# Designing a minibinder against a DUF1330 domain-containing protein

The target is a DUF1330 domain-containing protein from Pseudomonadota.

Target sequence: MFVVQIYLPLELPDGAPIPPDVFERTKAELTESFGGVTAFLQSPAEGAWKPLSGEAIHDRIAIFEVMVTDVDTAWWRHYRETLEAELKQQRILVRLFQVTVL

Starting binder: NETYADTLRRKGGRLSKFEITLLAREVSLQEYGLVPNLTVRDTDDPDIVTVEFSRVVDDVRVSVTVEIDQTDSVDEIVEKIRAGAEELLAQ

Co-folded model of the target and the binder:
């Protein structure tokens, strides 16, 4: 059993928020494809780190998580690439790890 | 970079609903700048699925449905996807 996670940034590279429907559509797409998705919203810690300019550098992210028995890596790579193109991101993190479900 | 259609051409064989969904997403985005909601459903024919493309235009959800034979070539399936995306864009 594998867990696959997508780290979806909630802001475009210029700092503007992503279109609101991207989060809901991504959730719907993963639910349709895999029968379910867990979404974790992470916010930057206030005042977490401001080394030079005084502006926080942490991005807002959502983590979408699915569990699958097999990982089609080509599918996940291309899915990631469509999100990168849509959101103008140079790199969206997708990672996977093996788990045992009790 | 290789498109997902190129990957599927090399793999060969019957395309799953999972593969058709991503193919439709990639073609819609790359060729038409569209990011539709996509729903793929079985039909009474075990080889035929429907792909519904939907989006919101002026606060109204509009949709287009195409039929896709899962045993067709990737190129034939891409042509069906293009037709659906073009019709959705015309809404």
């Amino acid at each position: 059993m594998f867990v696959v996670q997508i780290y979806l940034p909630l802001e475009l590279p210029d700092g503007a928020p992503i279109p609101p429907d991207v989060f809901e559509r991504t959730k719907a797409e993963l639910t349709e494809s895999f029968g379910g998705v867990t979404a974790f919203l992470q916010s930057p810690a206030e005042g977490a780190w401001k080394p030079l300019s005084g502006e926080a550098i942490h991005d807002r992210i959502a983590i979408f998580e699915v569990m699958v028995t097999d990982v089609d890596t080509a599918w996940w790579r291309h899915y990631r690439e469509t999100l990168e193109a849509e959101l103008k991101q140079q790199r969206i993190l997708v990672r996977l790890f093996q788990v045992t479900v009790l | 970079n290789e498109t997902y259609a190129d990957t599927l051409r090399r793999k060969g064989g019957r395309l799953s609903k999972f593969e058709i969904t991503l193919l439709a997403r990639e073609v819609s985005l790359q060729e038409y700048g569209l990011v539709p909601n996509l729903t793929v459903r079985d039909t009474d024919d075990p080889d035929i699925v429907t792909v519904e493309f939907s989006r919101v235009v002026d606060d109204v959800r509009v949709s287009v449905t195409v039929e896709i034979d899962q045993t067709d070539s990737v190129d034939e399936i891409v042509e069906k996807i293009r037709a659906g995306a073009e019709e959705l864009l015309a809404q």

All structures and effects on binding described here are computed predictions, not measurements.

## Val40Glu

What does glutamate do at position 40, in the binder's first strand?

Prediction: Affinity is lower. Valine only grazes target Glu32. Glutamate makes a backbone hydrogen bond to it but also brings like charges together, which probably costs more than the bond returns. The starting design remains the current lead.

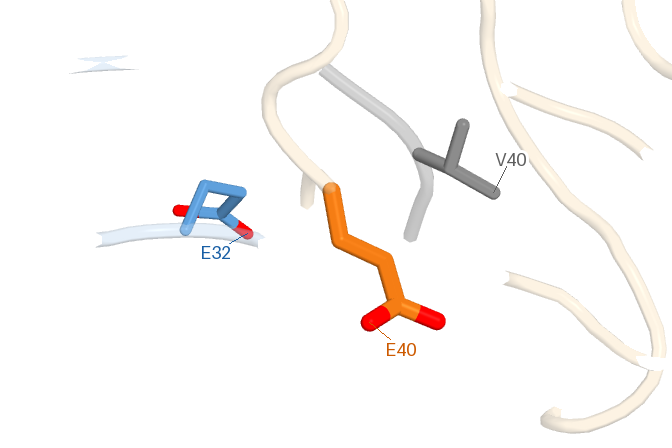
Val40Glu beside target Glu32, with the old side chain gray, the new one orange and the target residue blue. Each close-up shows one of several predicted models, with close polar atoms joined by dashes; only those that persist from model to model count as bonds in the text.

## Thr39Lys

How does lysine fare one position earlier in that strand?

Prediction: Affinity is higher, and this candidate becomes the current lead. Threonine and lysine both make only marginal contact with target Glu32, while binder Glu26 loses its hydrogen bond to target His78. These contacts do not explain the gain.

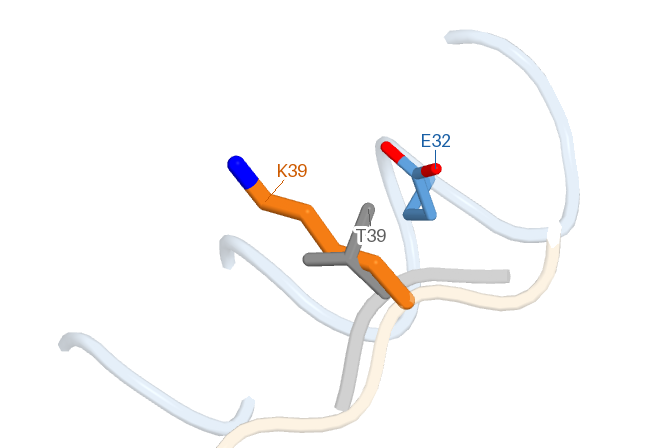
Thr39Lys beside target Glu32.

## Glu19Phe

What if phenylalanine replaces Glu19 in the binder's second helix?

Prediction: Affinity is far lower. The glutamate lies near target Asp72, so removing its charge might seem helpful, yet the candidate cannot be placed reliably on the target. The contacts leave the reason unclear.

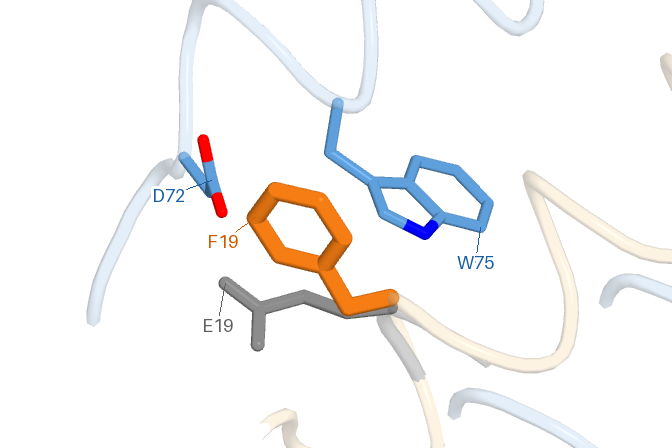
Glu19Phe overlaid on the earlier design's pose, with target Asp72 and Trp75.

## Tyr4Phe

How does phenylalanine compare with Tyr4 in the binder's first helix?

Prediction: The change gives much lower affinity. Tyrosine rests against target Trp75 and His78. Phenylalanine keeps the ring but yields no dependable binding arrangement, suggesting that the hydroxyl matters.

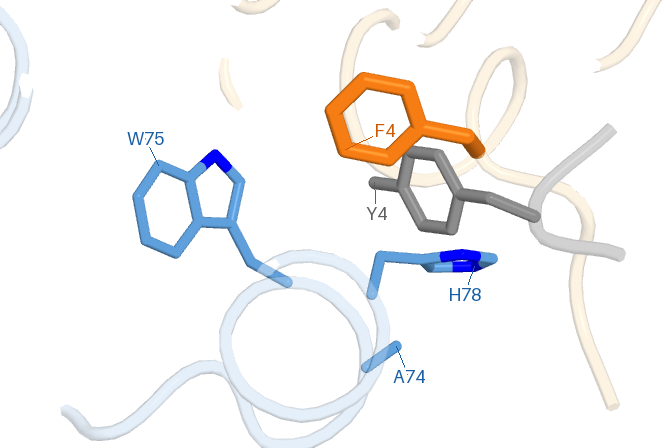
Tyr4Phe with target Ala74, Trp75 and His78.

## Leu22Val

What happens when Leu22, in the binder's second helix, becomes valine?

Prediction: Affinity is much lower. Leucine reaches target Trp75, His78 and Tyr79, whereas the shorter valine misses Tyr79 and probably fills this aromatic patch less well. Elsewhere, binder Tyr4 gains contact with target Ala74, and binder Glu26 replaces binder Thr7 in hydrogen bonding to target His78 while nearing the like charge of target Glu81.

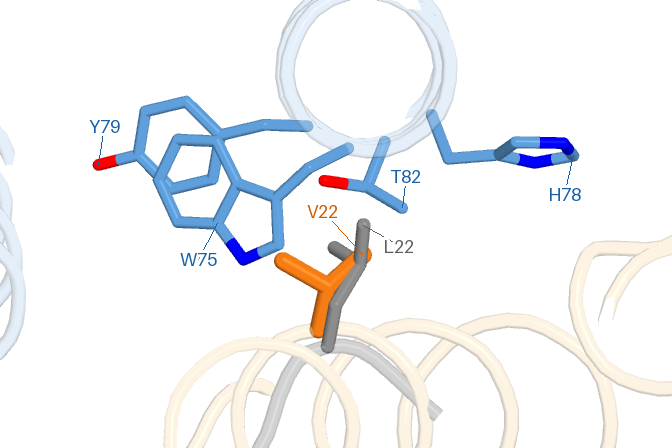
Leu22Val with target Trp75, His78, Tyr79 and Thr82.

## Tyr4Thr

What does a small, polar threonine do at binder position 4?

Prediction: Affinity falls far below that of the current lead. The ring that lay against target Trp75 and His78 is gone, and the binder's placement becomes uncertain. A hydroxyl on a short side chain appears to be no substitute for tyrosine.

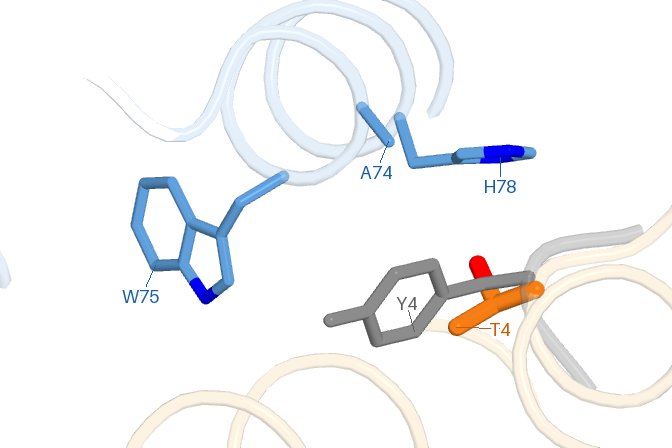
Tyr4Thr overlaid on the earlier design's pose, with target Ala74, Trp75 and His78.

## Glu26Met

How does methionine fare in place of Glu26 in the binder's second helix?

Prediction: This candidate has far lower affinity. Methionine keeps glutamate's contact with target Thr82 and adds one with target His78, but binder Thr7 loses its hydrogen bond to that histidine. The added packing may disturb a useful polar arrangement.

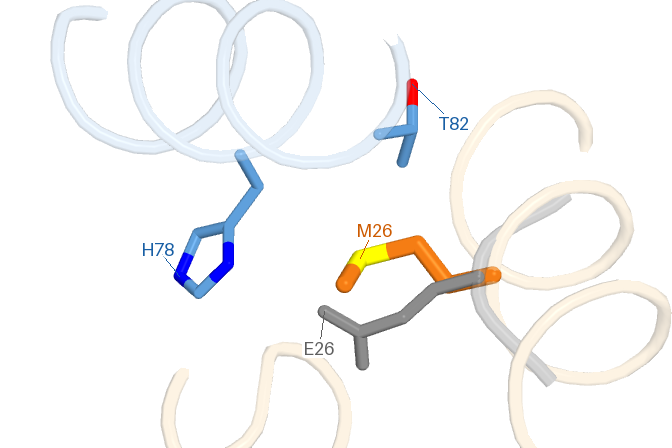
Glu26Met with target His78 and Thr82.

## Tyr4His

What about histidine, a polar ring, at binder position 4?

Prediction: Affinity is far lower. Where tyrosine sits against target Trp75 and His78, histidine gives no trustworthy model of the complex. Together with phenylalanine and threonine, this suggests that the site needs both tyrosine's ring and its hydroxyl.

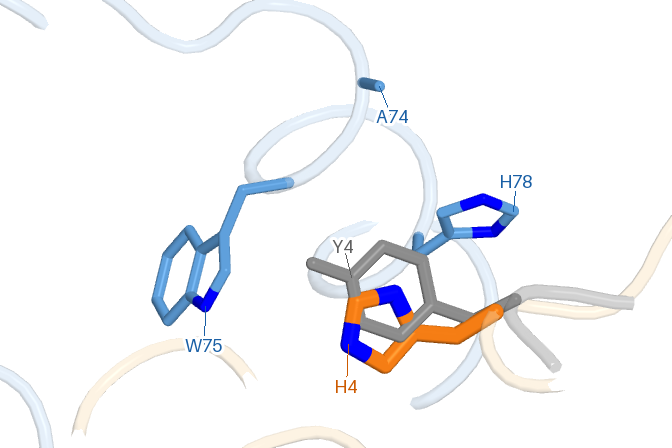
Tyr4His with target Ala74, Trp75 and His78.

## Pro36Ile

What follows when isoleucine replaces Pro36 in a binder loop?

Prediction: Much lower affinity follows. Proline only brushes target Arg25 and Glu29, yet without it the binder has no well-defined position on the target. Its rigid ring may shape the loop that holds binder Val35 against target Arg25 and Glu86.

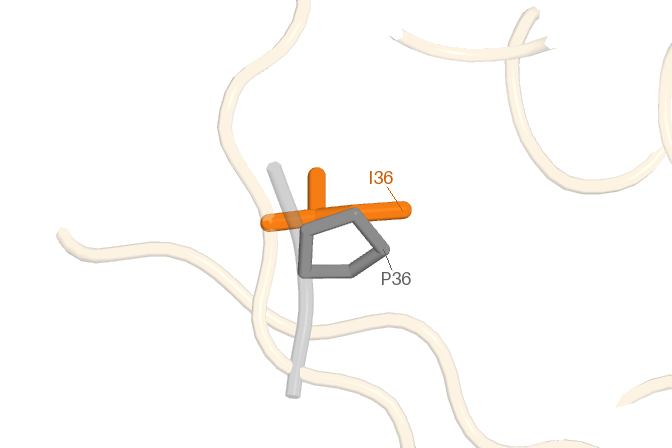
Pro36Ile, with no target residue close enough to be drawn.

## Thr21Trp

What does a bulky tryptophan do at position 21 in the binder's second helix?

Prediction: Affinity is higher. Threonine has no consistent contact with the target, while tryptophan reaches target Glu29, Trp75 and Tyr79. Its broad ring probably covers aromatic surface that threonine leaves unused. The change joins Thr39Lys in the current lead.

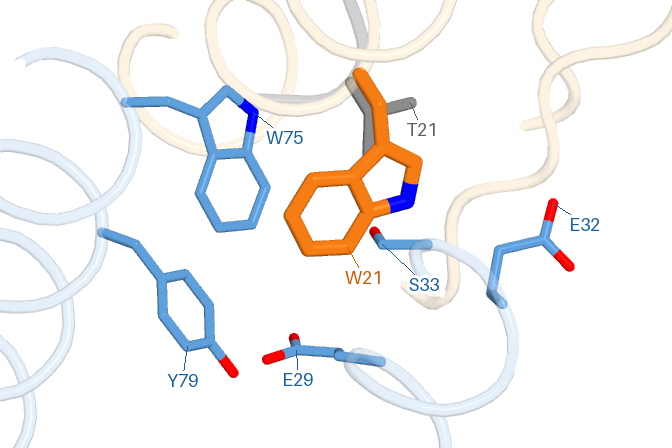
Thr21Trp with target Glu29, Glu32, Ser33, Trp75 and Tyr79.

## Phe18Arg

How does arginine compare with Phe18 in the same binder helix?

Prediction: Arginine gives higher affinity and is carried into the current lead. It preserves phenylalanine's packing against target Ser33, Phe34 and Trp75 and the backbone hydrogen bond to Trp75, and adds a hydrogen bond to the backbone of Ser33. Its long stem seems to stand in for the ring while offering a polar tip. Binder Trp21 also gains contact with target Glu32.

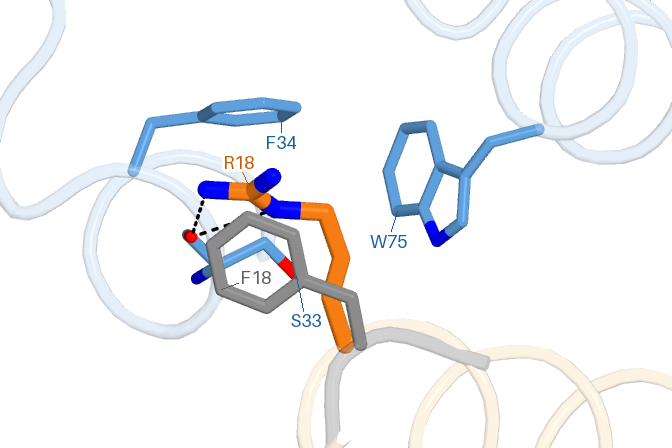
Phe18Arg with target Ser33, Phe34 and Trp75.

## Leu22Lys

What happens with lysine at binder position 22?

Prediction: Affinity is far lower. Leucine nestles among target Trp75, His78 and Tyr79, and the lysine candidate finds no convincing fit. A likely reason is the cost of burying a charge in this largely nonpolar patch.

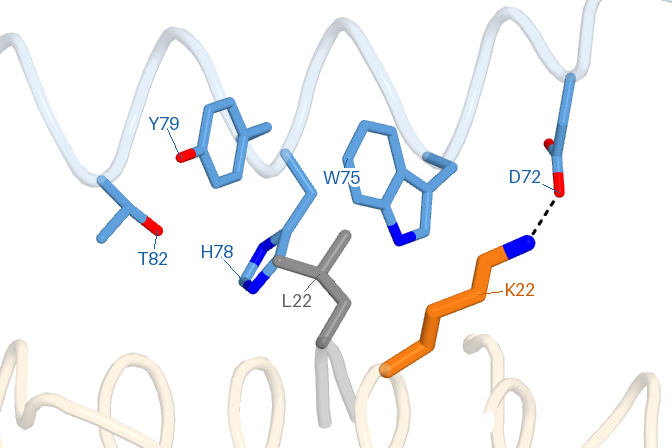
Leu22Lys with target Asp72, Trp75, His78, Tyr79 and Thr82.

## Leu38Glu

What if Leu38, in the binder's first strand, becomes glutamate?

Prediction: Affinity ends up much lower. Either side chain only skims target Glu32, but binder Trp21 now loses its packing against target Glu32, Trp75 and Tyr79. Although binder Glu26 regains its hydrogen bond to target His78, the indirect loss at Trp21 probably outweighs it.

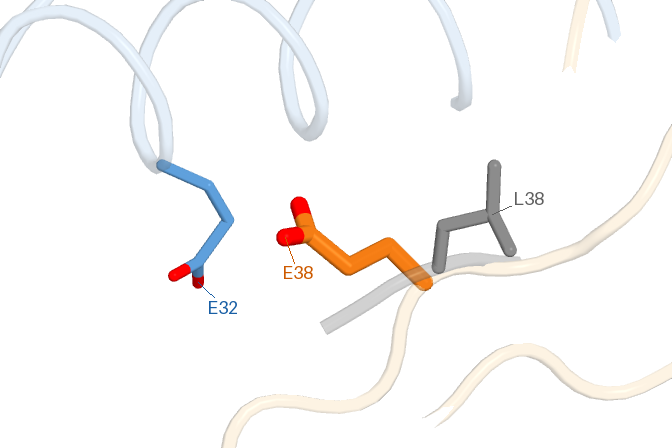
Leu38Glu beside target Glu32.

## Arg25Ala

What is the effect of alanine at position 25 in the binder's second helix?

Prediction: The candidate's affinity is far lower. Despite lying near the like charge of target Arg25, the binder's arginine forms salt bridges with target Glu29 and Glu86, hydrogen bonds to target Thr82 and leans on target Glu29 and Tyr79. Alanine keeps none of this network, which likely explains the drop.

Binder Trp21 also loses its packing against target Glu32, binder Val40 its backbone hydrogen bond to that residue, and binder Val35 its contact with target Arg25. Binder Glu26 gains a hydrogen bond to target His78.

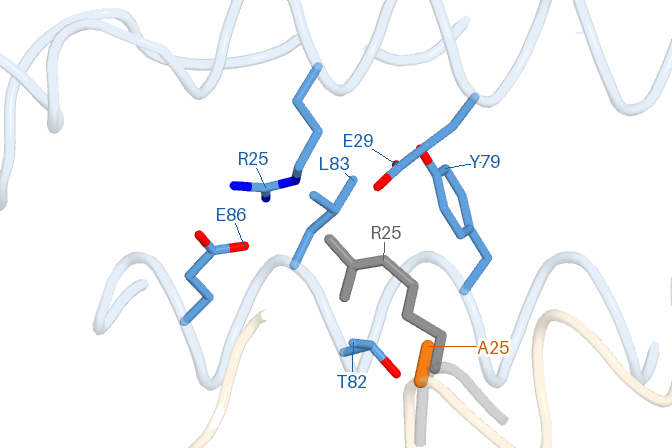
Binder Arg25Ala with target Arg25, Glu29, Tyr79, Thr82, Leu83 and Glu86.

## Lys39Arg

How does arginine compare with lysine at binder position 39?

Prediction: Affinity is about the same, so the current lead keeps lysine. Both side chains are positive, and neither makes more than slight contact with target Glu32.

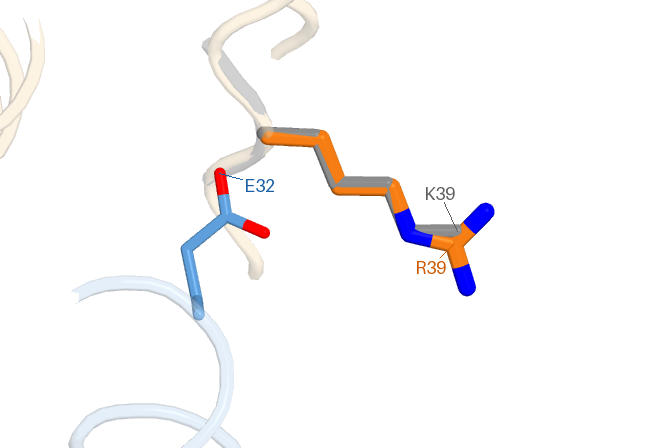
Lys39Arg beside target Glu32.

## Lys39Tyr

What does tyrosine do at that position?

Prediction: Affinity is essentially unchanged, and lysine stays. Tyrosine settles against target Glu32, which lysine scarcely reaches, without a clear benefit. Since a neutral residue does as well, positive charge alone is unlikely to explain lysine's advantage over threonine.

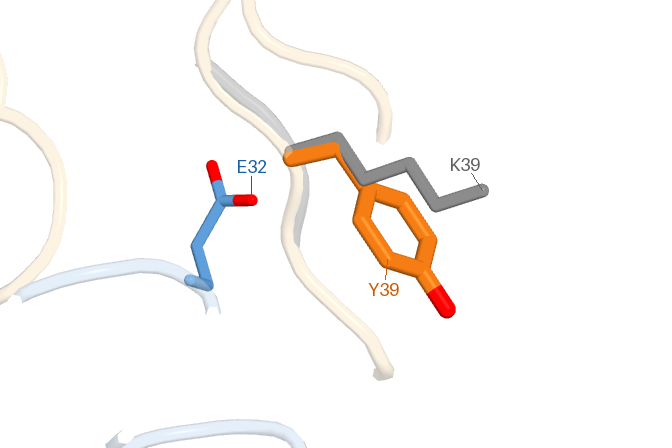
Lys39Tyr beside target Glu32.

## Phe18Arg, Thr21Trp and Thr39Lys together

The best design carries Phe18Arg, Thr21Trp and Thr39Lys. Its predicted affinity is far higher than that of the starting binder, and its interface is modelled with confidence.

Final binder: NETYADTLRRKGGRLSKREIWLLAREVSLQEYGLVPNLKVRDTDDPDIVTVEFSRVVDDVRVSVTVEIDQTDSVDEIVEKIRAGAEELLAQ

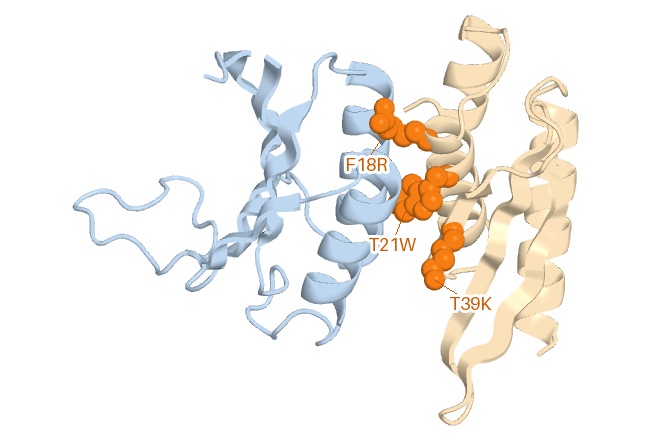
The whole final complex, with the target pale blue, the binder pale orange and the side chains changed by Phe18Arg, Thr21Trp and Thr39Lys as orange spheres.

## What this target wants from a binder

The predictions favor close coverage of the target's aromatic patch at Trp75, His78 and Tyr79. On the binder, that means tyrosine at 4, a large ring such as tryptophan at 21 and a nonpolar leucine at 22. Beside these, they favor long side chains that both pack and make polar bonds: arginine at 18 for the backbone of target Ser33, and arginine at 25 for target Glu29, Thr82 and Glu86. Binder Thr7 hydrogen bonds to target His78 and binder Arg41 pairs with target Glu32, though no candidate varies either. Binder position 39 accepts lysine, arginine or tyrosine about equally.

The predictions argue against shortening or charging binder Leu22, trimming binder Arg25, or placing glutamate at binder positions 38 or 40, near target Glu32. They also favor keeping binder Glu19, Glu26 and Pro36: despite their modest or seemingly unfavorable contacts, the replacement tried at each gives far lower predicted affinity.